# Mutational analysis of a nanobody designed against a phage minor tail protein

The target was a minor tail protein, or possibly one domain of it, from the tailed bacteriophages (Caudoviricetes).

Target sequence: MGTSKQFSTTVPIEPDADIEAARWLARESFERTADNRGMKIHDYTETIVPAADIPPKMGEHLPLPIDAYVWYRFTAVGRVDDDLAAWFTAESQHRNEVNAHAKSV

Starting nanobody sequence: ELQLVESGGGLVQAGGSLTVSCAASGRISSINGMGWSRQAPGKERELVAVINNRGRIYYADTVKGRFTISRDNAKNTLYLQMNSLKPEDTAMYYCAALRSSLYIRTYWGQGTQVTVSG

In silico complex, binder last:
Amino acid sequence: MGTSKQFSTTVPIEPDADIEAARWLARESFERTADNRGMKIHDYTETIVPAADIPPKMGEHLPLPIDAYVWYRFTAVGRVDDDLAAWFTAESQHRNEVNAHAKSV
Amino acid sequence: ELQLVESGGGLVQAGGSLTVSCAASGRISSINGMGWSRQAPGKERELVAVINNRGRIYYADTVKGRFTISRDNAKNTLYLQMNSLKPEDTAMYYCAALRSSLYIRTYWGQGTQVTVSG
């Protein structure tokens, strides 16, 4: 398979949230990001992170204490199809060569 | 503060149609999606439909093809048009708005009752 990259985000969710809607919105965001980069999402997972494992800095600007939230980590692996990966590699190489030539003066 | 007020619920015969509305007021900016969830007596709340701020829409399989979610941004109002109603659609219907910034917050309305007889 082509190039793979892990995407992950950890977000605090207030109590009594619409978890199903939040999960769908997050999945939509991951899929859109992957499509913009020519990738397909694989291995999508959602995990709850204990508040004790959340670095204090992540709670710095939150209106509630860290342990008042449910912390979800959304993780996906993005893979570029072999044909798309080859195309992106070739396009990137061509752009770099053009840019290097333009700067030779 | 963002507030959501549902209206349009009522009693309708099976096979009929009904539209419920959700008027949003207060701090409306930064809403990432809005939707409808429903809760029948003795059951868990379930997601019915969601529309994100780019216009992408999700429908639960149980309502797909029968229900239509839409949004009028000029009036800050969310709609759910329900056609071909069945007794199992009987539930309290809740409007929800999701704000996602440093944290995800859900704003819930108080609900509007939809009862399908027959």

The site on the target comprised a strand (Val11 to Ile13), an acidic loop (Glu14 to Asp18), a helix face running from Glu20 to Arg32, and the loop residues His61, Leu62, Pro63 and Tyr69. The nanobody initially addressed the helix largely through its second complementarity-determining region (CDR2), and the strand and loops through CDR3. Numbering was sequential along each chain and followed no antibody scheme.

Each variant was made from, and compared with, the best design so far, termed the current lead. All structures and all effects on binding were computational estimates, not measurements.

## Gly33Lys

Binder Gly33, in CDR1, only grazed target Leu25. Following Gly33Lys, the nanobody was predicted to bind far more weakly, and the mutation was discarded. No reliable bound structure emerged, but a long, charged side chain may have fitted poorly against this nonpolar part of the helix.

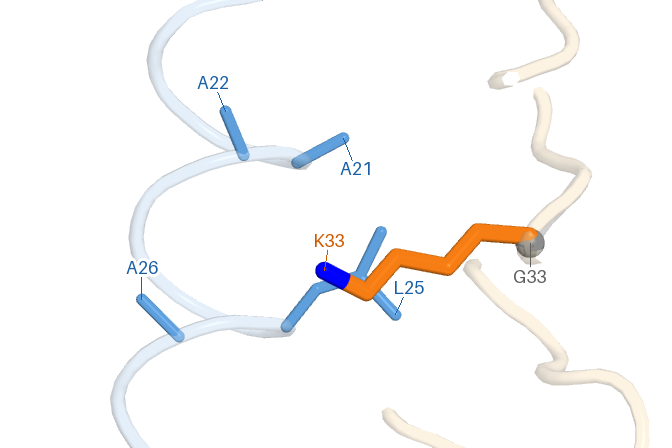
Gly33Lys overlaid on the earlier design's pose, with the old side chain gray, the new one orange, and target Ala21, Ala22, Leu25 and Ala26 blue. Throughout, dashed lines are the polar contacts of just the one model drawn; the text goes by what most predictions agree on, which may be fewer bonds.

## Asn52Phe

Binder Asn52, in CDR2, lightly touched target Trp24, Leu25 and Glu28. Incorporating Asn52Phe sharply reduced predicted affinity, so the starting design was retained. The variant could not be placed confidently, possibly because the ring was too bulky and offered no polar partner to target Glu28.

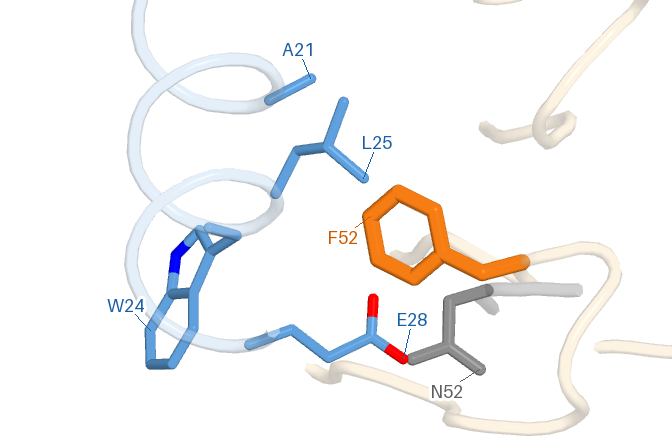
Asn52Phe with target Ala21, Trp24, Leu25 and Glu28.

## Thr106Ser

Binder Thr106, in CDR3, rested against target Ala17 and Asp18 and hydrogen-bonded to the Asp18 backbone. In the Thr106Ser variant, predicted recognition of the target improved, and it became the current lead. Serine kept the hydrogen bond and the Ala17 contact, while binder Arg54 gained a salt bridge to target Glu28. The hydroxyl apparently sufficed, and losing the methyl group may have eased the fit.

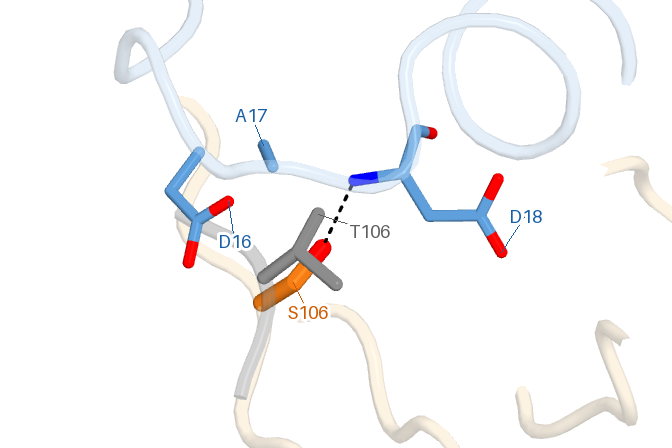
Thr106Ser with target Asp16, Ala17 and Asp18.

## Gly33Tyr, Ile57Leu and Tyr58Leu

Binder Gly33 and Ile57 brushed target Leu25 and Trp24, respectively, and binder Tyr58 lay against Trp24. The modelled grip of this variant loosened greatly, and it was set aside. Tyr33 contacted target Trp24 and Leu25, both leucines preserved the earlier contacts, and binder Leu102 reached target His61. However, binder Leu47 and Val50 lost target Ala21, and binder Arg54 lost its salt bridge. The bulky Tyr33 may have shifted the interface, although its effect was not isolated.

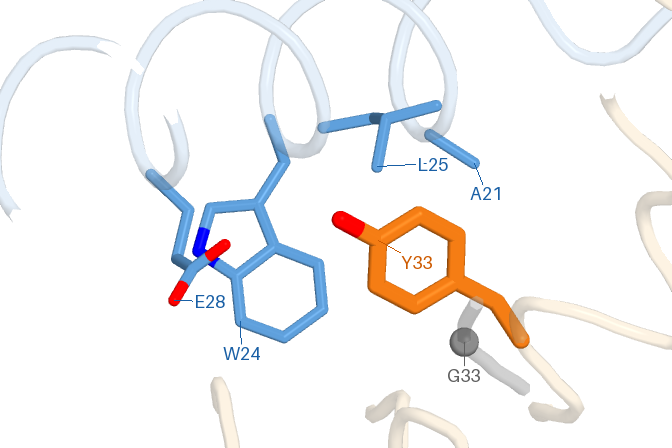
Gly33Tyr with target Ala21, Trp24, Leu25 and Glu28.

## Arg54Trp, Ile104Leu and Ser106Val

Binder Arg54 paired with target Glu28 and lay against the like-charged Arg32. Binder Ile104 contacted target Val11, Ile13 and Ala22 and made backbone hydrogen bonds with Pro12 and Glu14, while binder Ser106 engaged target Ala17 and Asp18. Owing to these mutations, the complex was predicted to weaken severely, and none was kept. No dependable pose was obtained. Valine necessarily removed the hydrogen-bonding hydroxyl, but any of the changes could have been responsible.

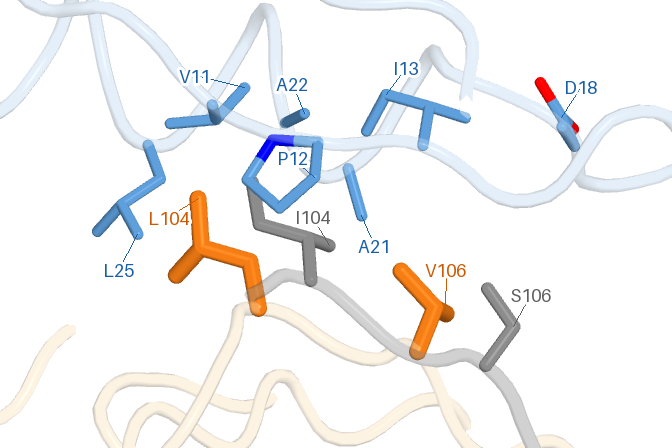
Ile104Leu and Ser106Val with target Val11, Pro12, Ile13, Asp18 and Ala22.

## Tyr58Phe, Leu98His and Tyr103Ser

Binder Tyr58 contacted target Trp24, and binder Leu98 contacted target Ala21, Ala22 and Leu25. Binder Tyr103 spanned target Pro12, Glu14, Leu62, Pro63 and Tyr69. Following these mutations, the nanobody was expected to bind about as strongly as before, and the current lead stood.

Phe58 kept target Trp24, His98 met target Asp18, Ala21 and Leu25, and Ser103 retained target Pro12 and Tyr69 while hydrogen-bonding to Glu14. Binder Leu102 gained target His61, and binder Arg54 lost its salt bridge. These gains and losses plausibly cancelled.

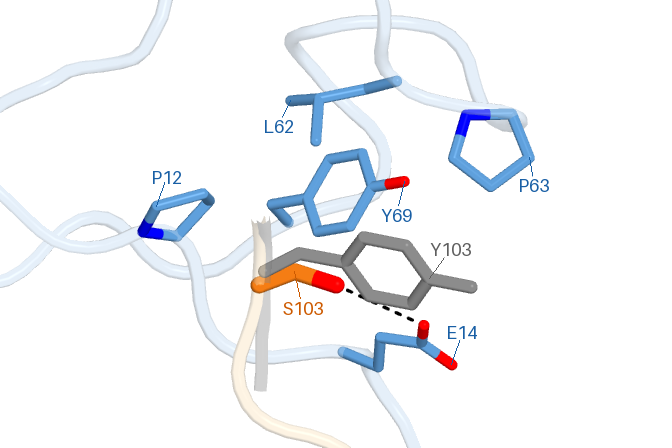
Tyr103Ser with target Pro12, Glu14, Leu62, Pro63 and Tyr69.

## Leu98Gln

Binder Leu98, in CDR3, sat against Ala21, Ala22 and Leu25 of the target helix. Incorporating Leu98Gln left predicted affinity essentially unaltered, and it was not adopted. Glutamine kept the Ala22 and Leu25 contacts, while binder Arg56 lost its packing against target Trp24. The methylene groups of glutamine may have substituted adequately for leucine.

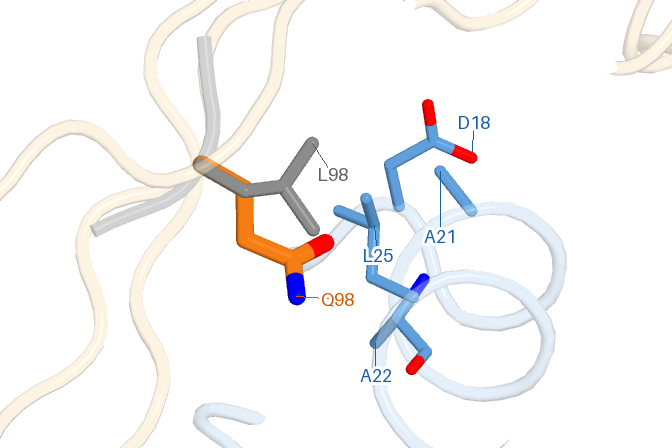
Leu98Gln with target Asp18, Ala21, Ala22 and Leu25.

## Leu102Tyr

Binder Leu102, in CDR3, made only marginal contact with target Pro12, His61 and Leu62. In the Leu102Tyr variant, computed recognition roughly equalled that of the current lead, which was retained. Tyrosine merely skimmed target Pro12 and Leu62, suggesting a peripheral position where a ring added little.

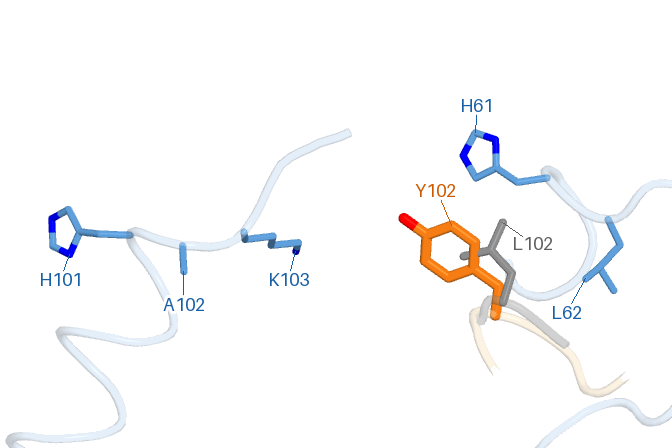
Leu102Tyr with nearby target residues, including His61 and Leu62.

## Arg105Leu

Binder Arg105, in CDR3, lay against target Glu14 and formed a salt bridge with it. The predicted grip of the Arg105Leu variant loosened drastically, and it was rejected. No convincing pose was found. Because leucine cannot pair with a carboxylate, loss of the salt bridge was a likely cause.

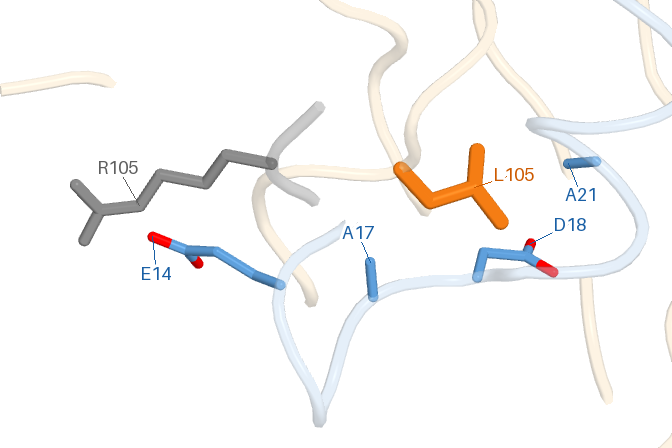
Arg105Leu overlaid on the earlier design's pose, with target Glu14, Ala17, Asp18 and Ala21.

## Leu102Tyr, Ile104Tyr and Ser106Tyr

In the binder, Leu102 lay at the rim of the site, Ile104 held the target strand, and Ser106 bonded to the backbone of target Asp18. With the three tyrosines, the modelled complex weakened greatly, and the current lead was unchanged. The binding geometry was uncertain. Since Leu102Tyr alone had been tolerated, crowding at position 104 or 106 seemed the likelier explanation.

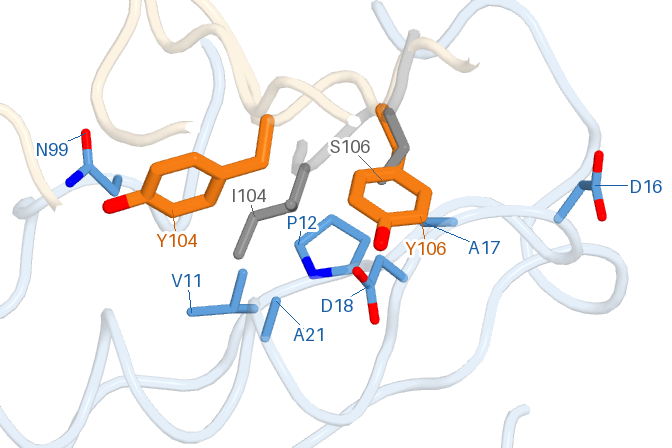
Ile104Tyr and Ser106Tyr overlaid on the earlier design's pose, with target Val11, Pro12, Asp16, Ala17 and Asp18.

## Asn52Asp, Arg56Gly and Ser100Ala

In the current lead, Asn52 and Arg56 both contacted target Trp24 and engaged target Glu28, through a hydrogen bond and a salt bridge, respectively. Binder Ser100 had no persistent contact. Following these mutations, predicted binding was about as strong as before, and the variant was not carried forward.

Asp52 stayed on target Trp24 and formed a salt bridge with target Arg32, despite lying near the like-charged Glu28. Gly56 scarcely reached Trp24, and binder Arg54 also lost its bridge to Glu28. The new ion pair may have offset those lost.

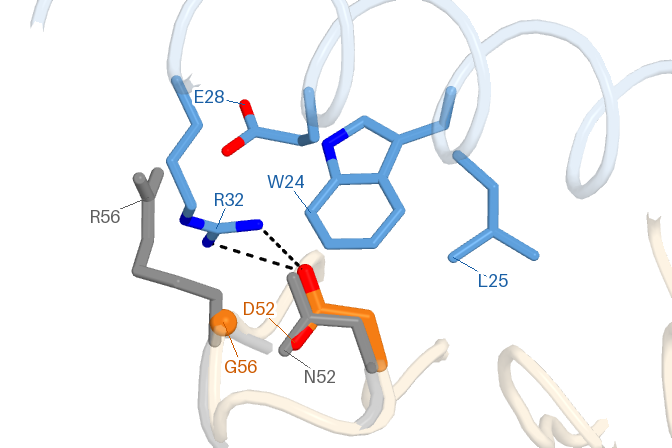
Asn52Asp and Arg56Gly with target Trp24, Leu25, Glu28 and Arg32.

## Gly33Asn, Arg56Asn and Tyr58Lys

Binder Gly33 grazed target Leu25, binder Arg56 and Tyr58 lay against target Trp24, and Arg56 also paired with target Glu28. Incorporating these mutations boosted predicted affinity, and the variant became the current lead.

Asn33 hydrogen-bonded to the backbone of target Ala21, Asn56 hydrogen-bonded to target Glu28, and both Asn56 and Lys58 contacted Trp24. Binder Asn32 and Leu102 gained target Leu25 and His61, respectively, whereas binder Leu47 and Val50 lost target Ala21 and binder Leu98 lost target Leu25. Unlike lysine or tyrosine, asparagine at position 33 may have been compact enough to fit while bonding to the helix, but no single mutation could be credited.

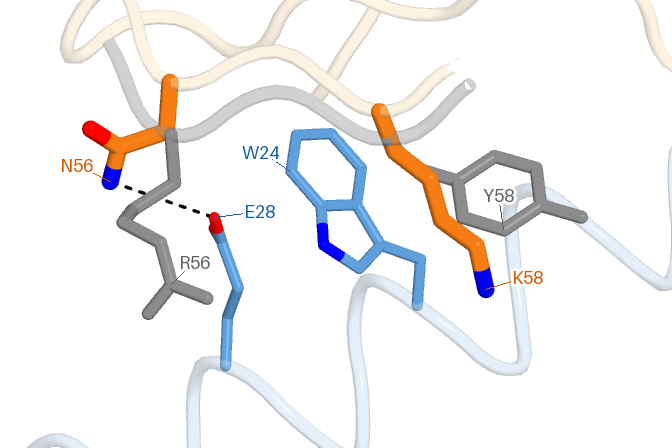
Arg56Asn and Tyr58Lys with target Trp24 and Glu28.

## Asn52Val, Lys58Trp and Ile104Val

Binder Asn52 and Lys58 contacted target Trp24, Asn52 also bonded to target Glu28, and binder Ile104 nestled among target Val11, Ile13 and Ala22. In this variant, predicted recognition was far poorer than in the current lead, which was kept. No trustworthy structure resulted. A lost hydrogen bond at position 52, excess bulk at 58 or reduced packing at 104 could each have contributed.

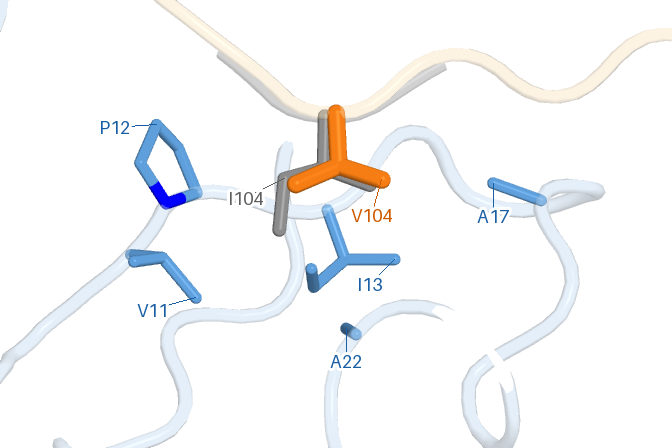
Ile104Val with target Val11, Pro12, Ile13, Ala17 and Ala22.

## Leu98Thr, Leu102Phe and Tyr103Trp

Binder Leu98 contacted target Ala21 and Ala22, binder Leu102 contacted target His61, and binder Tyr103 lay between the target strand and loops. The computed grip of this variant loosened greatly, and it was dropped. Its placement was unresolved. Positions 98 and 102 had tolerated other substitutions, which cast suspicion on the larger Trp103 without establishing it as the cause.

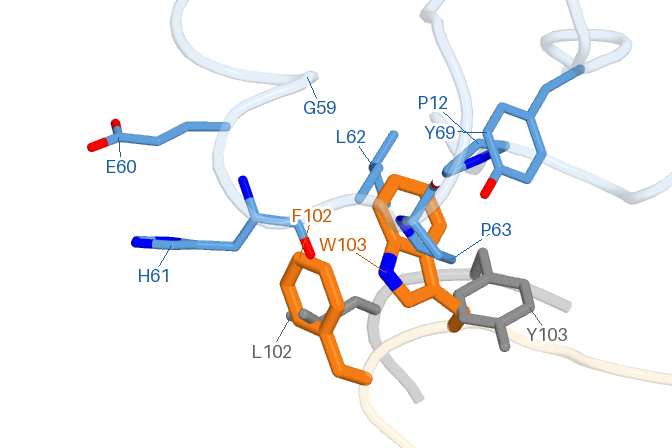
Tyr103Trp and Leu102Phe overlaid on the earlier design's pose, with target Pro12, His61, Leu62, Pro63 and Tyr69.

## Ile28Thr

Binder Ile28, in CDR1, made no sustained contact with the target. Owing to Ile28Thr, the complex was predicted to weaken greatly, and isoleucine was retained. Threonine made no sustained contact either, so the contacts did not explain the result.

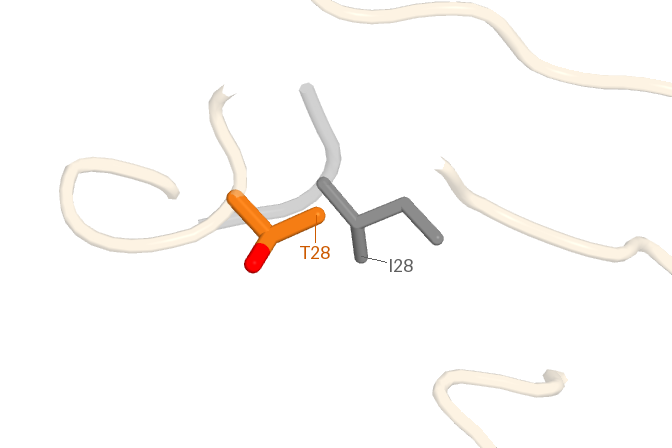
Ile28Thr, with no target residue close enough to be drawn.

## Arg105Tyr

Binder Arg105 still formed its salt bridge with target Glu14. Following Arg105Tyr, the nanobody was expected to bind far more weakly, and the mutation was discarded. No reliable pose emerged. Neither an aliphatic nor an aromatic residue had replaced arginine successfully, suggesting that its positive charge mattered.

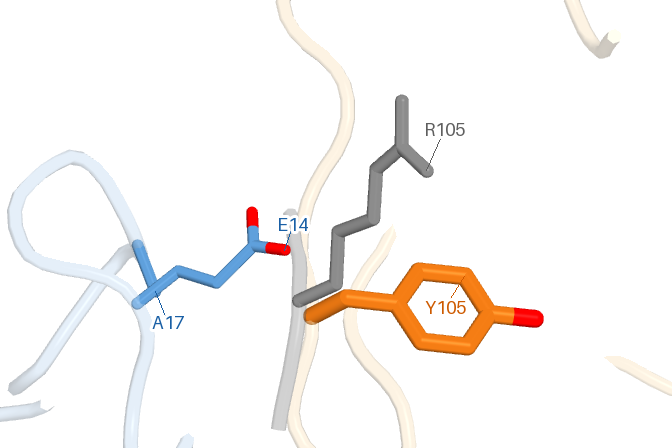
Arg105Tyr overlaid on the earlier design's pose, with target Glu14 and Ala17.

## Tyr103Ser

Binder Tyr103 lay against target Pro12, Glu14, Leu62, Pro63 and Tyr69. Incorporating Tyr103Ser alone sharply reduced predicted affinity, and the current lead stood. The variant could not be positioned with confidence, perhaps because it lacked the ring's broad packing. The same mutation had been tolerated alongside Tyr58Phe and Leu98His in an earlier lead, so its cost apparently depended on the surrounding sequence.

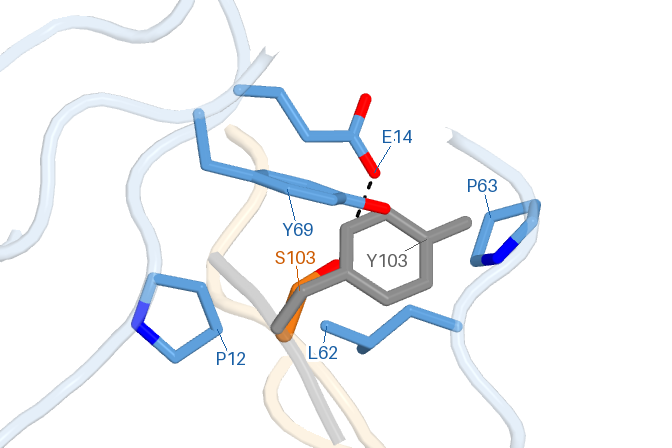
Tyr103Ser with target Pro12, Glu14, Leu62, Pro63 and Tyr69.

## Ser100Ala

Binder Ser100, in CDR3, now brushed target Leu25. In the Ser100Ala variant, predicted recognition improved, and it became the current lead. Alanine touched Leu25 just as lightly, so the contacts offered no clear explanation. A nonpolar side chain may have suited the neighbouring leucine, although no net benefit had appeared when this mutation accompanied Asn52Asp and Arg56Gly in an earlier lead.

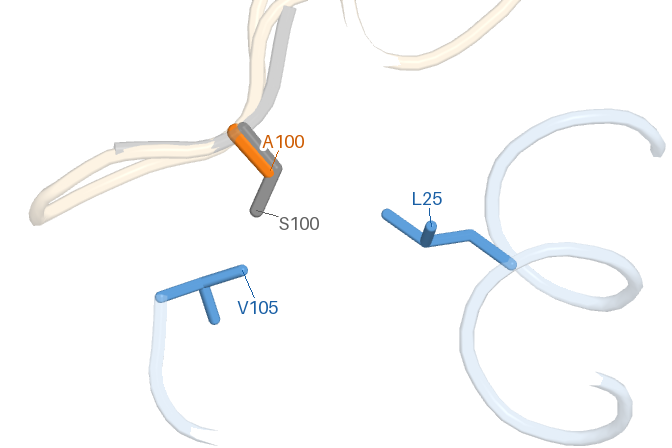
Ser100Ala with target Leu25 and Val105.

## The final design: Gly33Asn, Arg56Asn, Tyr58Lys, Ser100Ala and Thr106Ser

The best design overall carried these five mutations. It was predicted to bind far better than the starting nanobody, and its interface was modelled with confidence.

Final nanobody sequence: ELQLVESGGGLVQAGGSLTVSCAASGRISSINNMGWSRQAPGKERELVAVINNRGNIKYADTVKGRFTISRDNAKNTLYLQMNSLKPEDTAMYYCAALRASLYIRSYWGQGTQVTVSG

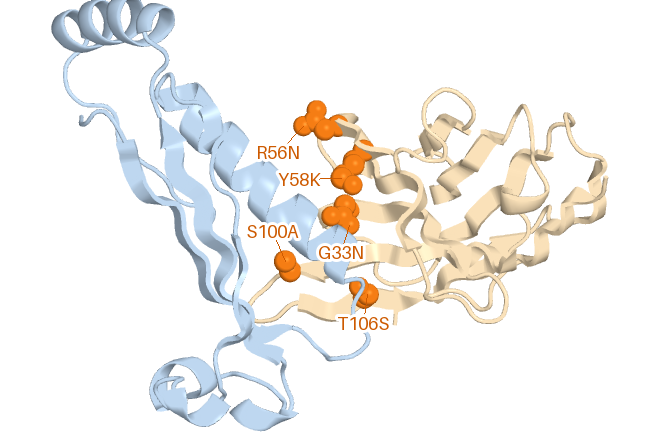
The final complex, with the target pale blue, the binder pale orange and the side chains that differ from the start as orange spheres.

## What the predictions favored

Along the target strand and acidic loop, the predictions favored a closely fitted CDR3. This meant tyrosine at binder position 103 for broad packing, arginine at 105 opposite target Glu14, and a small hydroxyl-bearing serine at 106 for the backbone of target Asp18. Binder Ile104 supplied nonpolar packing and backbone pairing, although it was never mutated alone. Framework Trp108 and Leu47 also contacted the target but were not varied.

Along the target helix, the predictions favored compact polar side chains: asparagine at binder position 33 for the backbone of target Ala21, and at 52 and 56 for target Trp24 and Glu28, with binder Lys58 also lying against Trp24. The evidence for positions 33, 56 and 58 applied only to their combination. Alanine was preferred at binder position 100 in the final background, while 98 tolerated glutamine and 102 tolerated tyrosine in an earlier one.

The predictions argued against long or bulky residues at binder positions 33 and 52, uncharged replacements for Arg105, and combinations that disturbed Ile104. They also disfavored trimming Tyr103 to serine on its own and replacing Ile28 with threonine, even though that residue lay outside the modelled interface.